# Side-chain preferences of a minibinder against a Bacillota cupin

The target, a cupin domain-containing protein from Bacillota, poses a mixed chemical problem. A binder must satisfy the backbone hydrogen bonds of a strand edge, cover the hydrophobic side chains beside it, and accommodate the polar and charged groups around them.

Target sequence: MSVQQNGKIMLARIPAGASIGLHRHETSDDVNYVLSGAGKAVCDGIVETLTPGVCHLCHKGSSHSILNDGSEDLVLFTVVTELAE

Starting minibinder, 92 residues: GPYFNGDVYMQVVNIKITVTEDGVIIEDEDGDVVTARTPEEFLDALLAILERNADERGSAFYPPDLNGRLSPDERRRLARALAAFIERLRRR

Modelled complex:
């Protein structure tokens, strides 16, 4: 059974020292692909290193943030979907 | 919306996604519908939506000409990531 879900496509440029906190999506899934730069993603307390070509998948019910702790712009391509409640 | 600390630049486009037996159906903000049967087609559809949205807003697509700048290897990696994402949605 197919169900239409709301989603977003995002392209982000995160300057050195900047960060993104999660917009609350208790029921969302996302994929974050690193186009360039470096940084860290924290997902449910687990830290992952972001480098070009890394794909960071975050499952629904997770909390995450993304920090550019490097010296260059961190550029991400992201797809998000939300489950209907 | 996302919470920012610093001068984050972001382009956001709302879509609707339906995962089907044969692939994915995407509806953009204008109500236009595209069917993608492979991860590569899905990637192409998403990039086209982003590009059209940037053109309509008169804003720069960052990095400029993203679709033309992706190497074949980068496209394959991203398509594989999207395939994994679709499989997670399908298991719902």
């Amino acid at each position: 059974m197919s169900v239409q879900q709301n989603g977003k496509i995002m392209l982000a440029r995160i300057p050195a020292g900047a960060s993104i906190g999660l917009h609350r999506h208790e029921t969302s899934d996302d994929v974050n692909y690193v186009l360039s730069g470096a940084g860290k993603a924290v997902c449910d307390g687990i830290v992952e290193t972001l480098t070009p070509g890394v794909c960071h998948l975050c499952h629904k019910g997770s909390s995450h943030s993304i920090l550019n702790d490097g010296s260059e712009d961190l550029v991400l391509f992201t797809v998000v979907t939300e489950l209907a409640e | 919306g996302p919470y920012f600390n610093g001068d984050v630049y972001m382009q956001v486009v709302n879509i609707k996604i339906t995962v089907t037996e044969d692939g994915v159906i995407i509806e953009d903000e204008d109500g236009d519908v595209v069917t993608a049967r492979t991860p590569e087609e899905f990637l192409d559809a998403l990039l086209a939506i982003l590009e059209r949205n940037a053109d309509e807003r008169g804003s720069a697509f960052y990095p400029p000409d993203l679709n033309g700048r992706l190497s074949p290897d980068e496209r394959r990696r991203l398509a594989r990531a999207l395939a994994a994402f679709i499989e997670r949605l399908r298991r719902r």

The binder's first strand pairs with the target backbone from Gln5 to Arg13. Its first helix rests on target Ile9 and Phe77, and its second runs from target Tyr33 toward Asp29 and His59. All structures and binding effects described here, however reasonable they look, are computed rather than measured. Edits always refer to the binder.

1. K16R + L47Q ranks worse than the starting design. On the first strand, Arg16 lies against target Gln4 as lysine did. In the first helix, Gln47 gives up leucine's contact with target Phe77, and binder Arg92 also loses its bonds to target Gln5 and Asp29. A polar amide may suit the aromatic surface poorly, but the two edits are not separated.

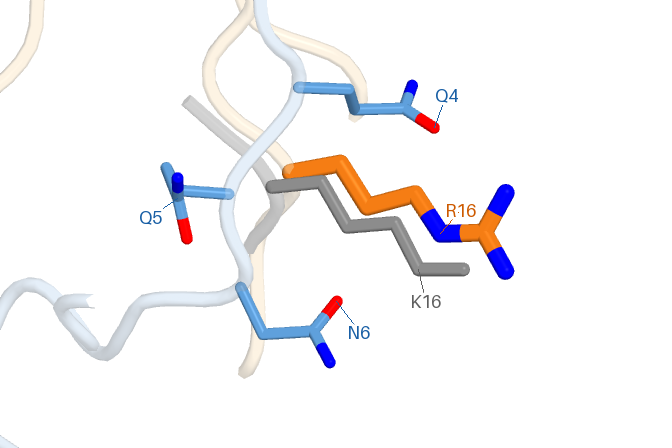
K16R beside target Gln4, Gln5 and Asn6, with the old side chain gray, the new one orange and target residues blue. Each close-up shows one of several predicted models, with close polar atoms joined by dashes; only those that persist from model to model count as bonds in the text.

2. N14H + E74I ranks about level with the start and is not kept. Strand position 14 only grazes target Gly7 and Lys8 with either side chain. In the second helix, Ile74 trades glutamate's marginal contact with target Tyr33 for packing against Pro52, with no evident net benefit.

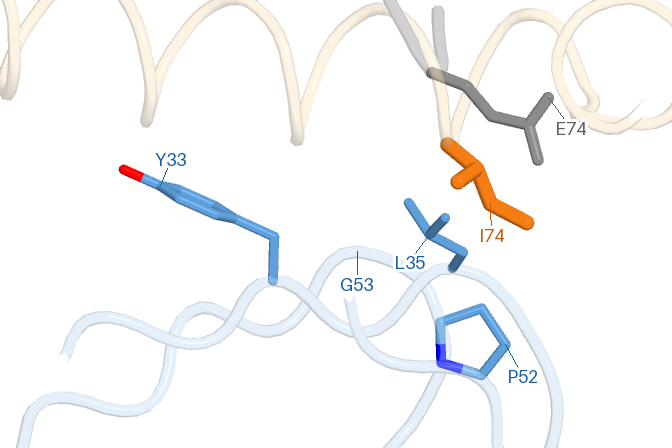
E74I near target Tyr33, Leu35, Pro52 and Gly53.

3. With F4Y + L47M, the ranking hardly moves. Loop residue Tyr4 covers target Ile20 as phenylalanine did, and Met47 retains the contact with target Phe77. Both edits preserve a nonpolar surface, which probably explains why they are tolerated. The start remains the best design so far.

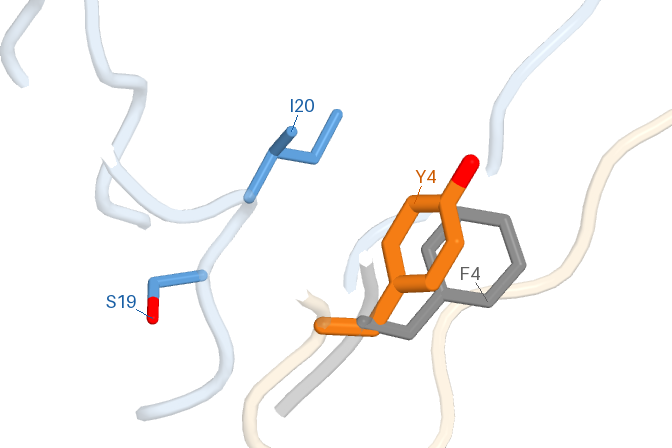
F4Y beside target Ser19 and Ile20.

4. E74N + R77L also ties, roughly, with the start and is set aside. In the second helix, Asn74 gains a backbone hydrogen bond with target Tyr33, while Leu77 loses most of arginine's packing on that ring. The changes may offset each other, or both may matter little.

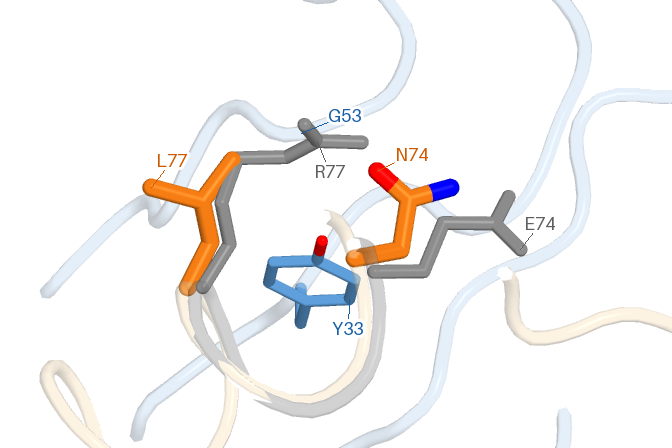
E74N + R77L with target Tyr33 and Gly53.

5. M10V + F61L ranks better and becomes the best design so far. Binder Val10 sits on target Met10 and Ala12, as methionine did, and loop residue Leu61 takes over phenylalanine's contact with target Leu11. Elsewhere, binder Leu47 and Arg92 lose contacts, so the contacts do not explain the gain. Valine's preference for strands could contribute, but neither edit can be credited alone.

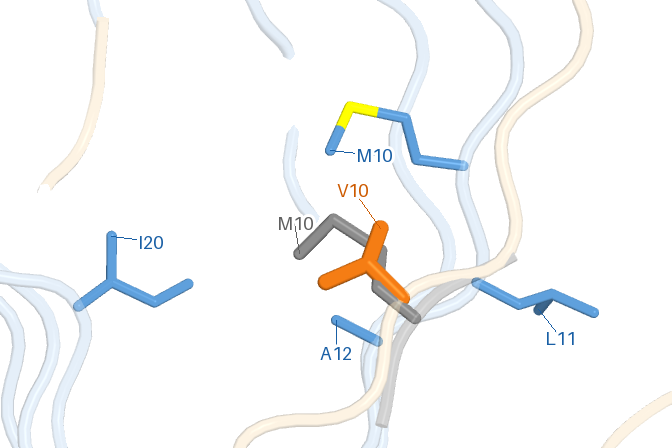
M10V among target Met10, Leu11, Ala12 and Ile20.

6. V10F + L46V ranks worse than mutant 5. Phe10 keeps valine's partners and also reaches target Ile20, while Val46 in the first helix still meets target Ile9 and Phe77. The ring may crowd the paired strands, or the shorter side chain at 46 may fill its space less well.

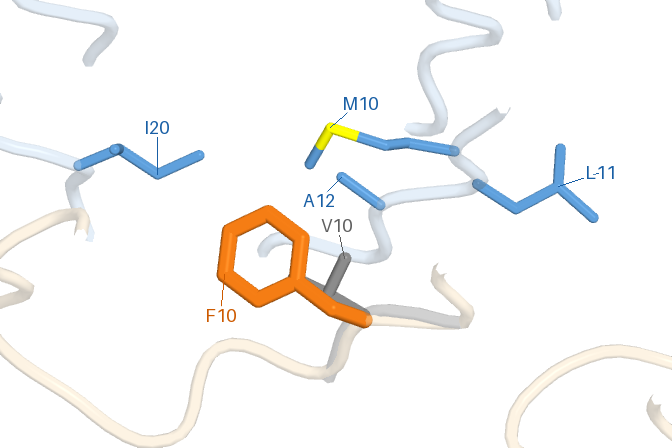
V10F among target Met10, Leu11, Ala12 and Ile20.

7. L66A + F85W leaves the ranking essentially unchanged, and mutant 5 stays. Loop residue Ala66 no longer reaches target Leu11 and Leu35. In the second helix, Trp85 retains target Val31, Val79 and Thr81 but loses Asp29, Asp30 and Leu57. The packing of binder Leu66 seems dispensable, unless tryptophan compensates for it.

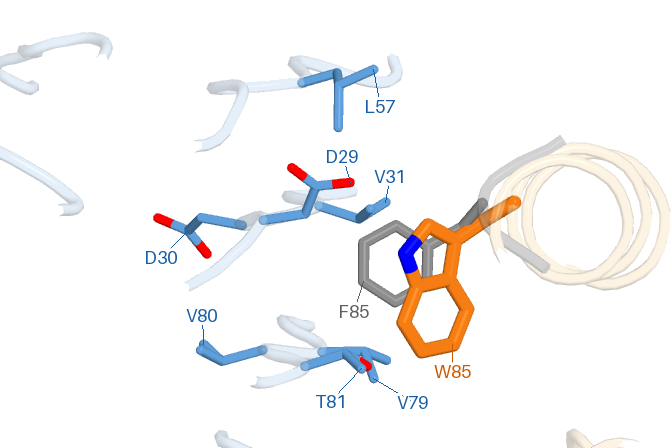
F85W with target Asp29, Val31, Leu57, Val79 and Thr81.

8. The mutant R77Y + L78F ranks worse than the best design so far. Tyr77 loses arginine's packing on target Tyr33 and only brushes Gly53 and Cys55. Its helical neighbour Phe78 adds target Cys55 to leucine's partners, Tyr33 and Phe77. Two adjacent rings may be too bulky for this surface.

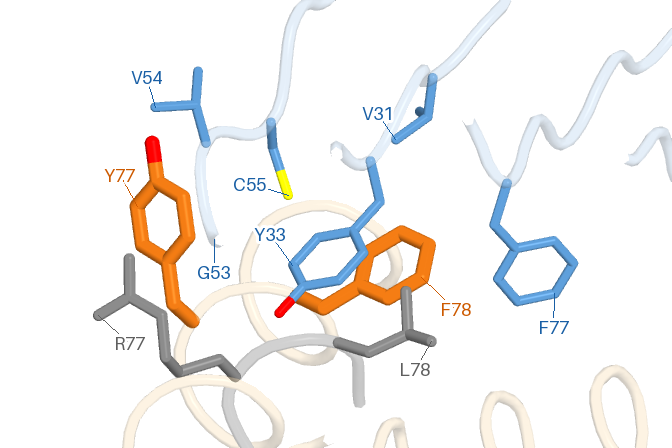
R77Y + L78F near target Tyr33, Gly53, Cys55 and Phe77.

9. For D7M + L66E, the result is a worse rank. Loop position 7 stays at the fringe of target Arg13, Pro15 and Ala18. Glu66 loses target Leu11 and Leu35, and the hydrogen bond from binder Tyr62 to target Asp73 disappears. Since Ala66 sheds the same packing without a net penalty, a charge near these leucines is a likelier cause than lost contact, though Met7 may contribute.

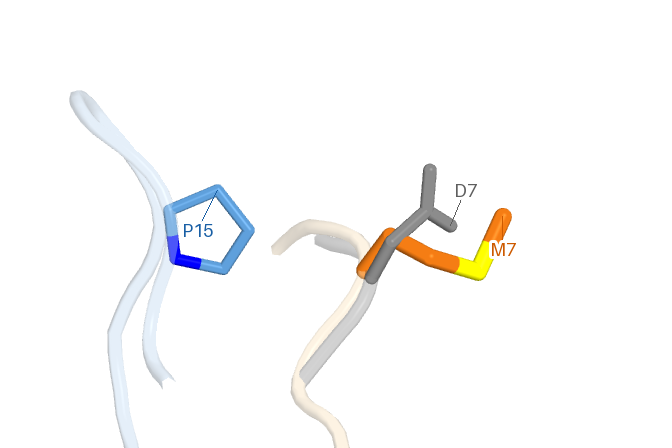
D7M beside target Pro15.

10. V12T + R77M ranks on a par with mutant 5 and is not carried forward. On the strand, Thr12 has valine's branched shape and keeps its contacts with target Lys8 and Met10. Met77 lies on target Tyr33, as arginine did, and adds Gly53. Shape may matter more than polarity at these positions.

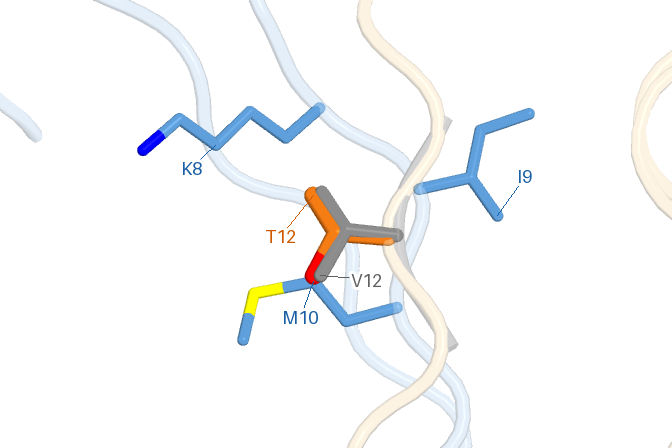
V12T with target Lys8, Ile9 and Met10.

11. V8T + R77L ranks far worse. In the loop before the strand, Val8 packed against target Ile14, whereas Thr8 only skims it and its neighbours. Leu77 likewise retains little contact with target Tyr33. R77L is tolerated in mutant 4, which points to the loss of hydrophobic packing at position 8, although that mutant has a different background and partner edit.

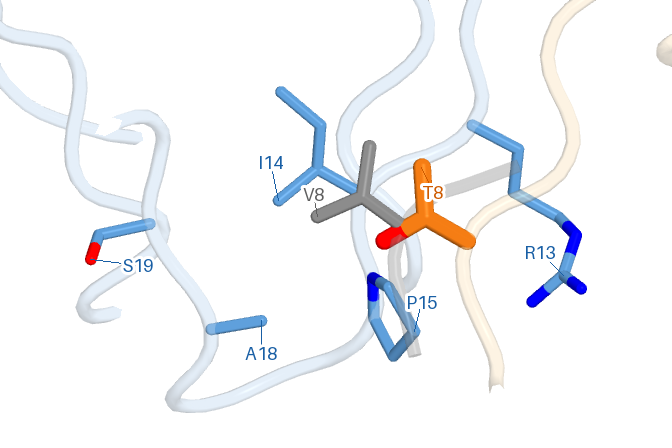
V8T near target Arg13, Ile14 and Pro15.

12. A81I + F85R ranks better than mutant 5 and replaces it as the best design so far. In the second helix, Ile81 puts a larger side chain on target Cys55, alanine's partner. Arg85 gives up much of phenylalanine's broad packing but keeps target Val31, forming a salt bridge with Asp29 and a hydrogen bond to His59. Its aliphatic stem and charged tip plausibly suit this boundary between nonpolar and polar surface, though Ile81 may share the credit.

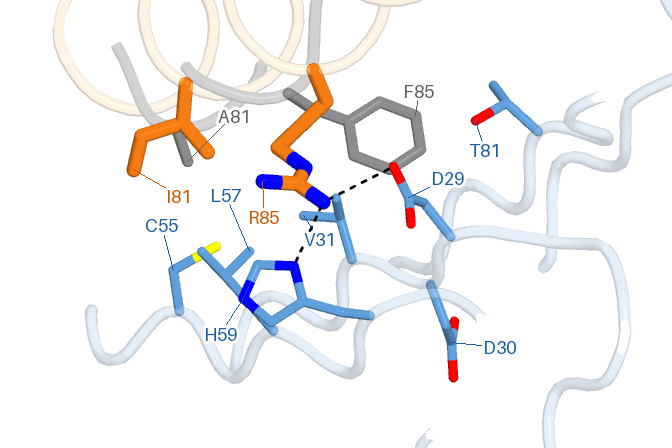
A81I + F85R with target Asp29, Val31, Cys55 and His59.

13. N14A + I17F ranks worse than mutant 12. Ala14 packs on target Lys8, which asparagine scarcely reached. Phe17 pairs with the backbone of target Asn6 and Gly7 instead of Gln5, and lies against Gly7, Lys8, Ile9 and Val79. The binder shifts as its strand changes register, and its N-terminal loop loses contacts with target Ile20, Gly21 and His23. That displacement probably outweighs the new packing.

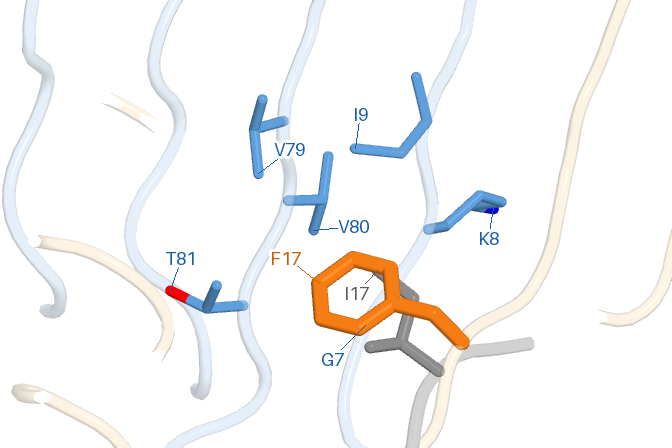
I17F near target Gly7, Lys8, Ile9 and Val79, with the old binder laid onto the new pose.

14. With V19L + E74N, the design ranks worse. At the end of the strand, Leu19 bonds to the backbone of target Val3, replacing valine's hydrogen bonds with Ser2, and binder Glu27 loses its bond to target Gln4. Asn74 preserves glutamate's hydrogen bond to target Tyr33 and is tolerated in mutant 4, so the strand edit is the likelier cause.

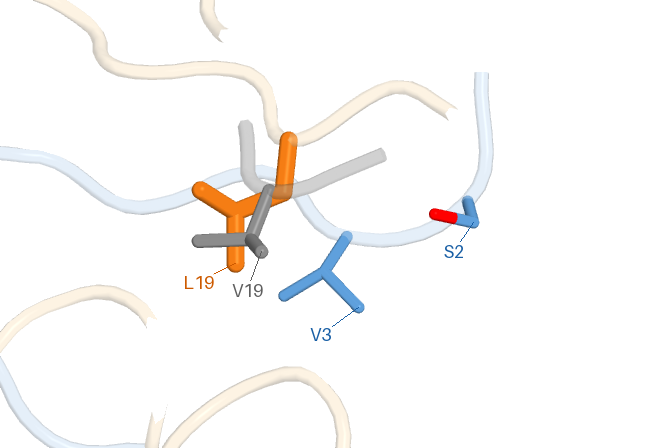
V19L beside target Ser2 and Val3.

15. I15G + R85E ranks worse than the best design so far. Gly15 keeps its strand pairing with target Gly7 but has no side chain to cover Gly7 and Ile9. Glu85 still contacts target Val31 and His59, yet places a negative charge beside Asp29, where the salt bridge was. Repulsion and lost strand packing are both plausible costs.

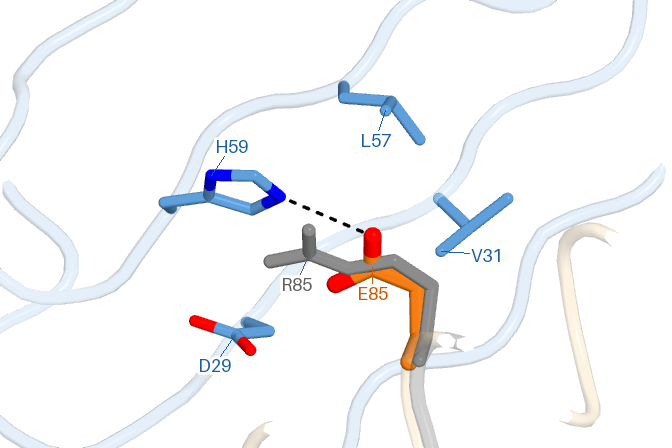
R85E with target Asp29, Val31, Leu57 and His59.

16. T18N + L78W gives a worse ranking. On the strand, Asn18 turns a marginal contact with target Ser2 into a hydrogen bond. Trp78 spreads over target Tyr33, Val34, Leu35 and Gly53 and adds hydrogen bonds, but leaves Phe77. Together with mutant 8, this suggests that leucine fits here better than an aromatic ring, although neither ring is tested alone.

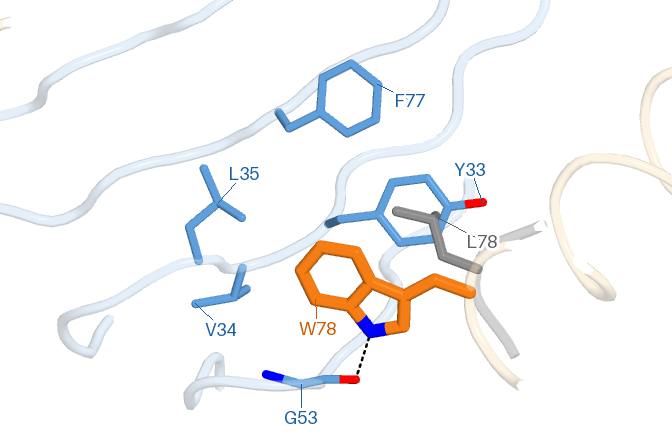
L78W among target Tyr33, Val34, Leu35, Gly53 and Phe77.

17. The mutant K16S + L89R ranks worse. Ser16 replaces lysine's packing on target Gln4 with a hydrogen bond, while binder Glu27 loses its own bond to that residue. Late in the second helix, Arg89 keeps leucine's contacts with target Gln5 and Leu83 and adds hydrogen bonds to Gln5 and the Glu82 backbone. Such bonds compete with water and may repay little, but the cause of the decline is unclear.

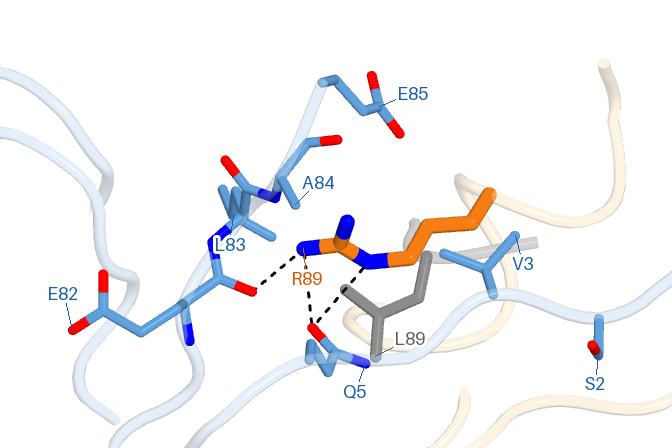
L89R near target Gln5, Glu82 and Leu83.

18. I15A + I17F ranks about the same as mutant 12 and is not adopted. Ala15 still touches target Ile9 but no longer covers Gly7, while Phe17 gains packing on target Gly7 and Thr81. Both keep their backbone partners, unlike in mutant 13. The smaller residue at 15 may make room for the ring, which in turn replaces lost packing.

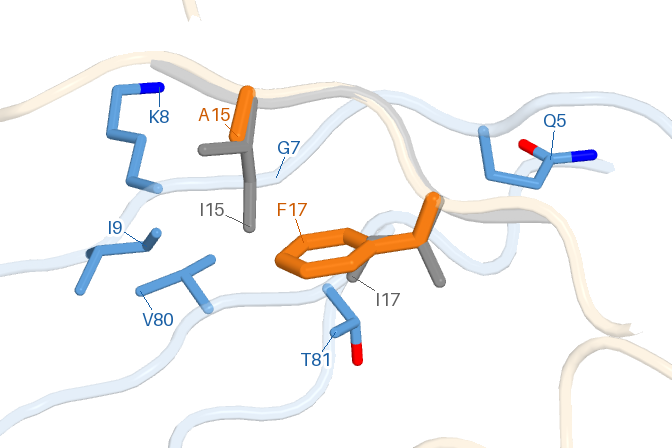
I15A + I17F with target Gln5, Gly7, Ile9 and Thr81.

The best design overall is mutant 12, which carries M10V + F61L + A81I + F85R. It ranks far better than the start, and its interface is predicted with confidence.

Final sequence: GPYFNGDVYVQVVNIKITVTEDGVIIEDEDGDVVTARTPEEFLDALLAILERNADERGSALYPPDLNGRLSPDERRRLARILAARIERLRRR

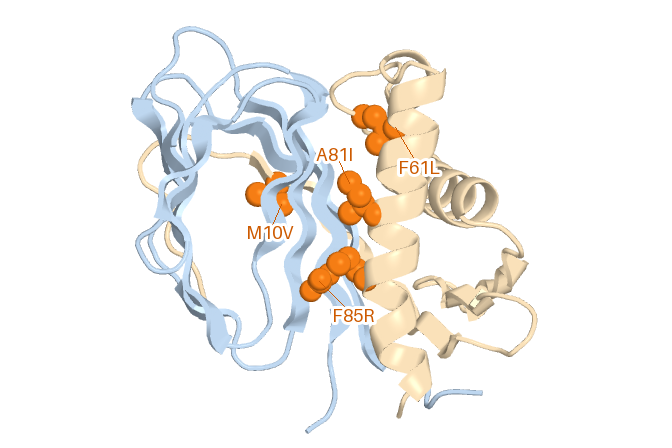
The final complex, with the target pale blue, the binder pale orange and the side chains that differ from the start as orange spheres.

The predictions favor a binder whose strand pairs in register with the target from Ser2 to Arg13, with its N-terminal loop bonded to target Ser19 and Gly21. Along this stretch they favor compact, branched side chains: Val8 on target Ile14, Val10 on target Met10 and Ala12, valine or threonine at 12, Ile15 on target Gly7 and Ile9, and valine at 19. Binder leucines at 46, 50, 61 and 78 cover the hydrophobic face around target Ile9, Leu11, Tyr33 and Phe77. At its border, the preferred pair is Ile81 on target Cys55 and a positively charged Arg85 toward target Asp29 and His59.

Because the edits come in pairs, the warnings are tentative. The predictions disfavor a polar residue at binder position 8 most strongly, and also glutamine at 47, negative charge at 66 or 85, aromatic bulk at 10 or 78, glycine at 15, and a ring at 17 without room made for it. Extra contacts alone do not reliably improve predicted binding.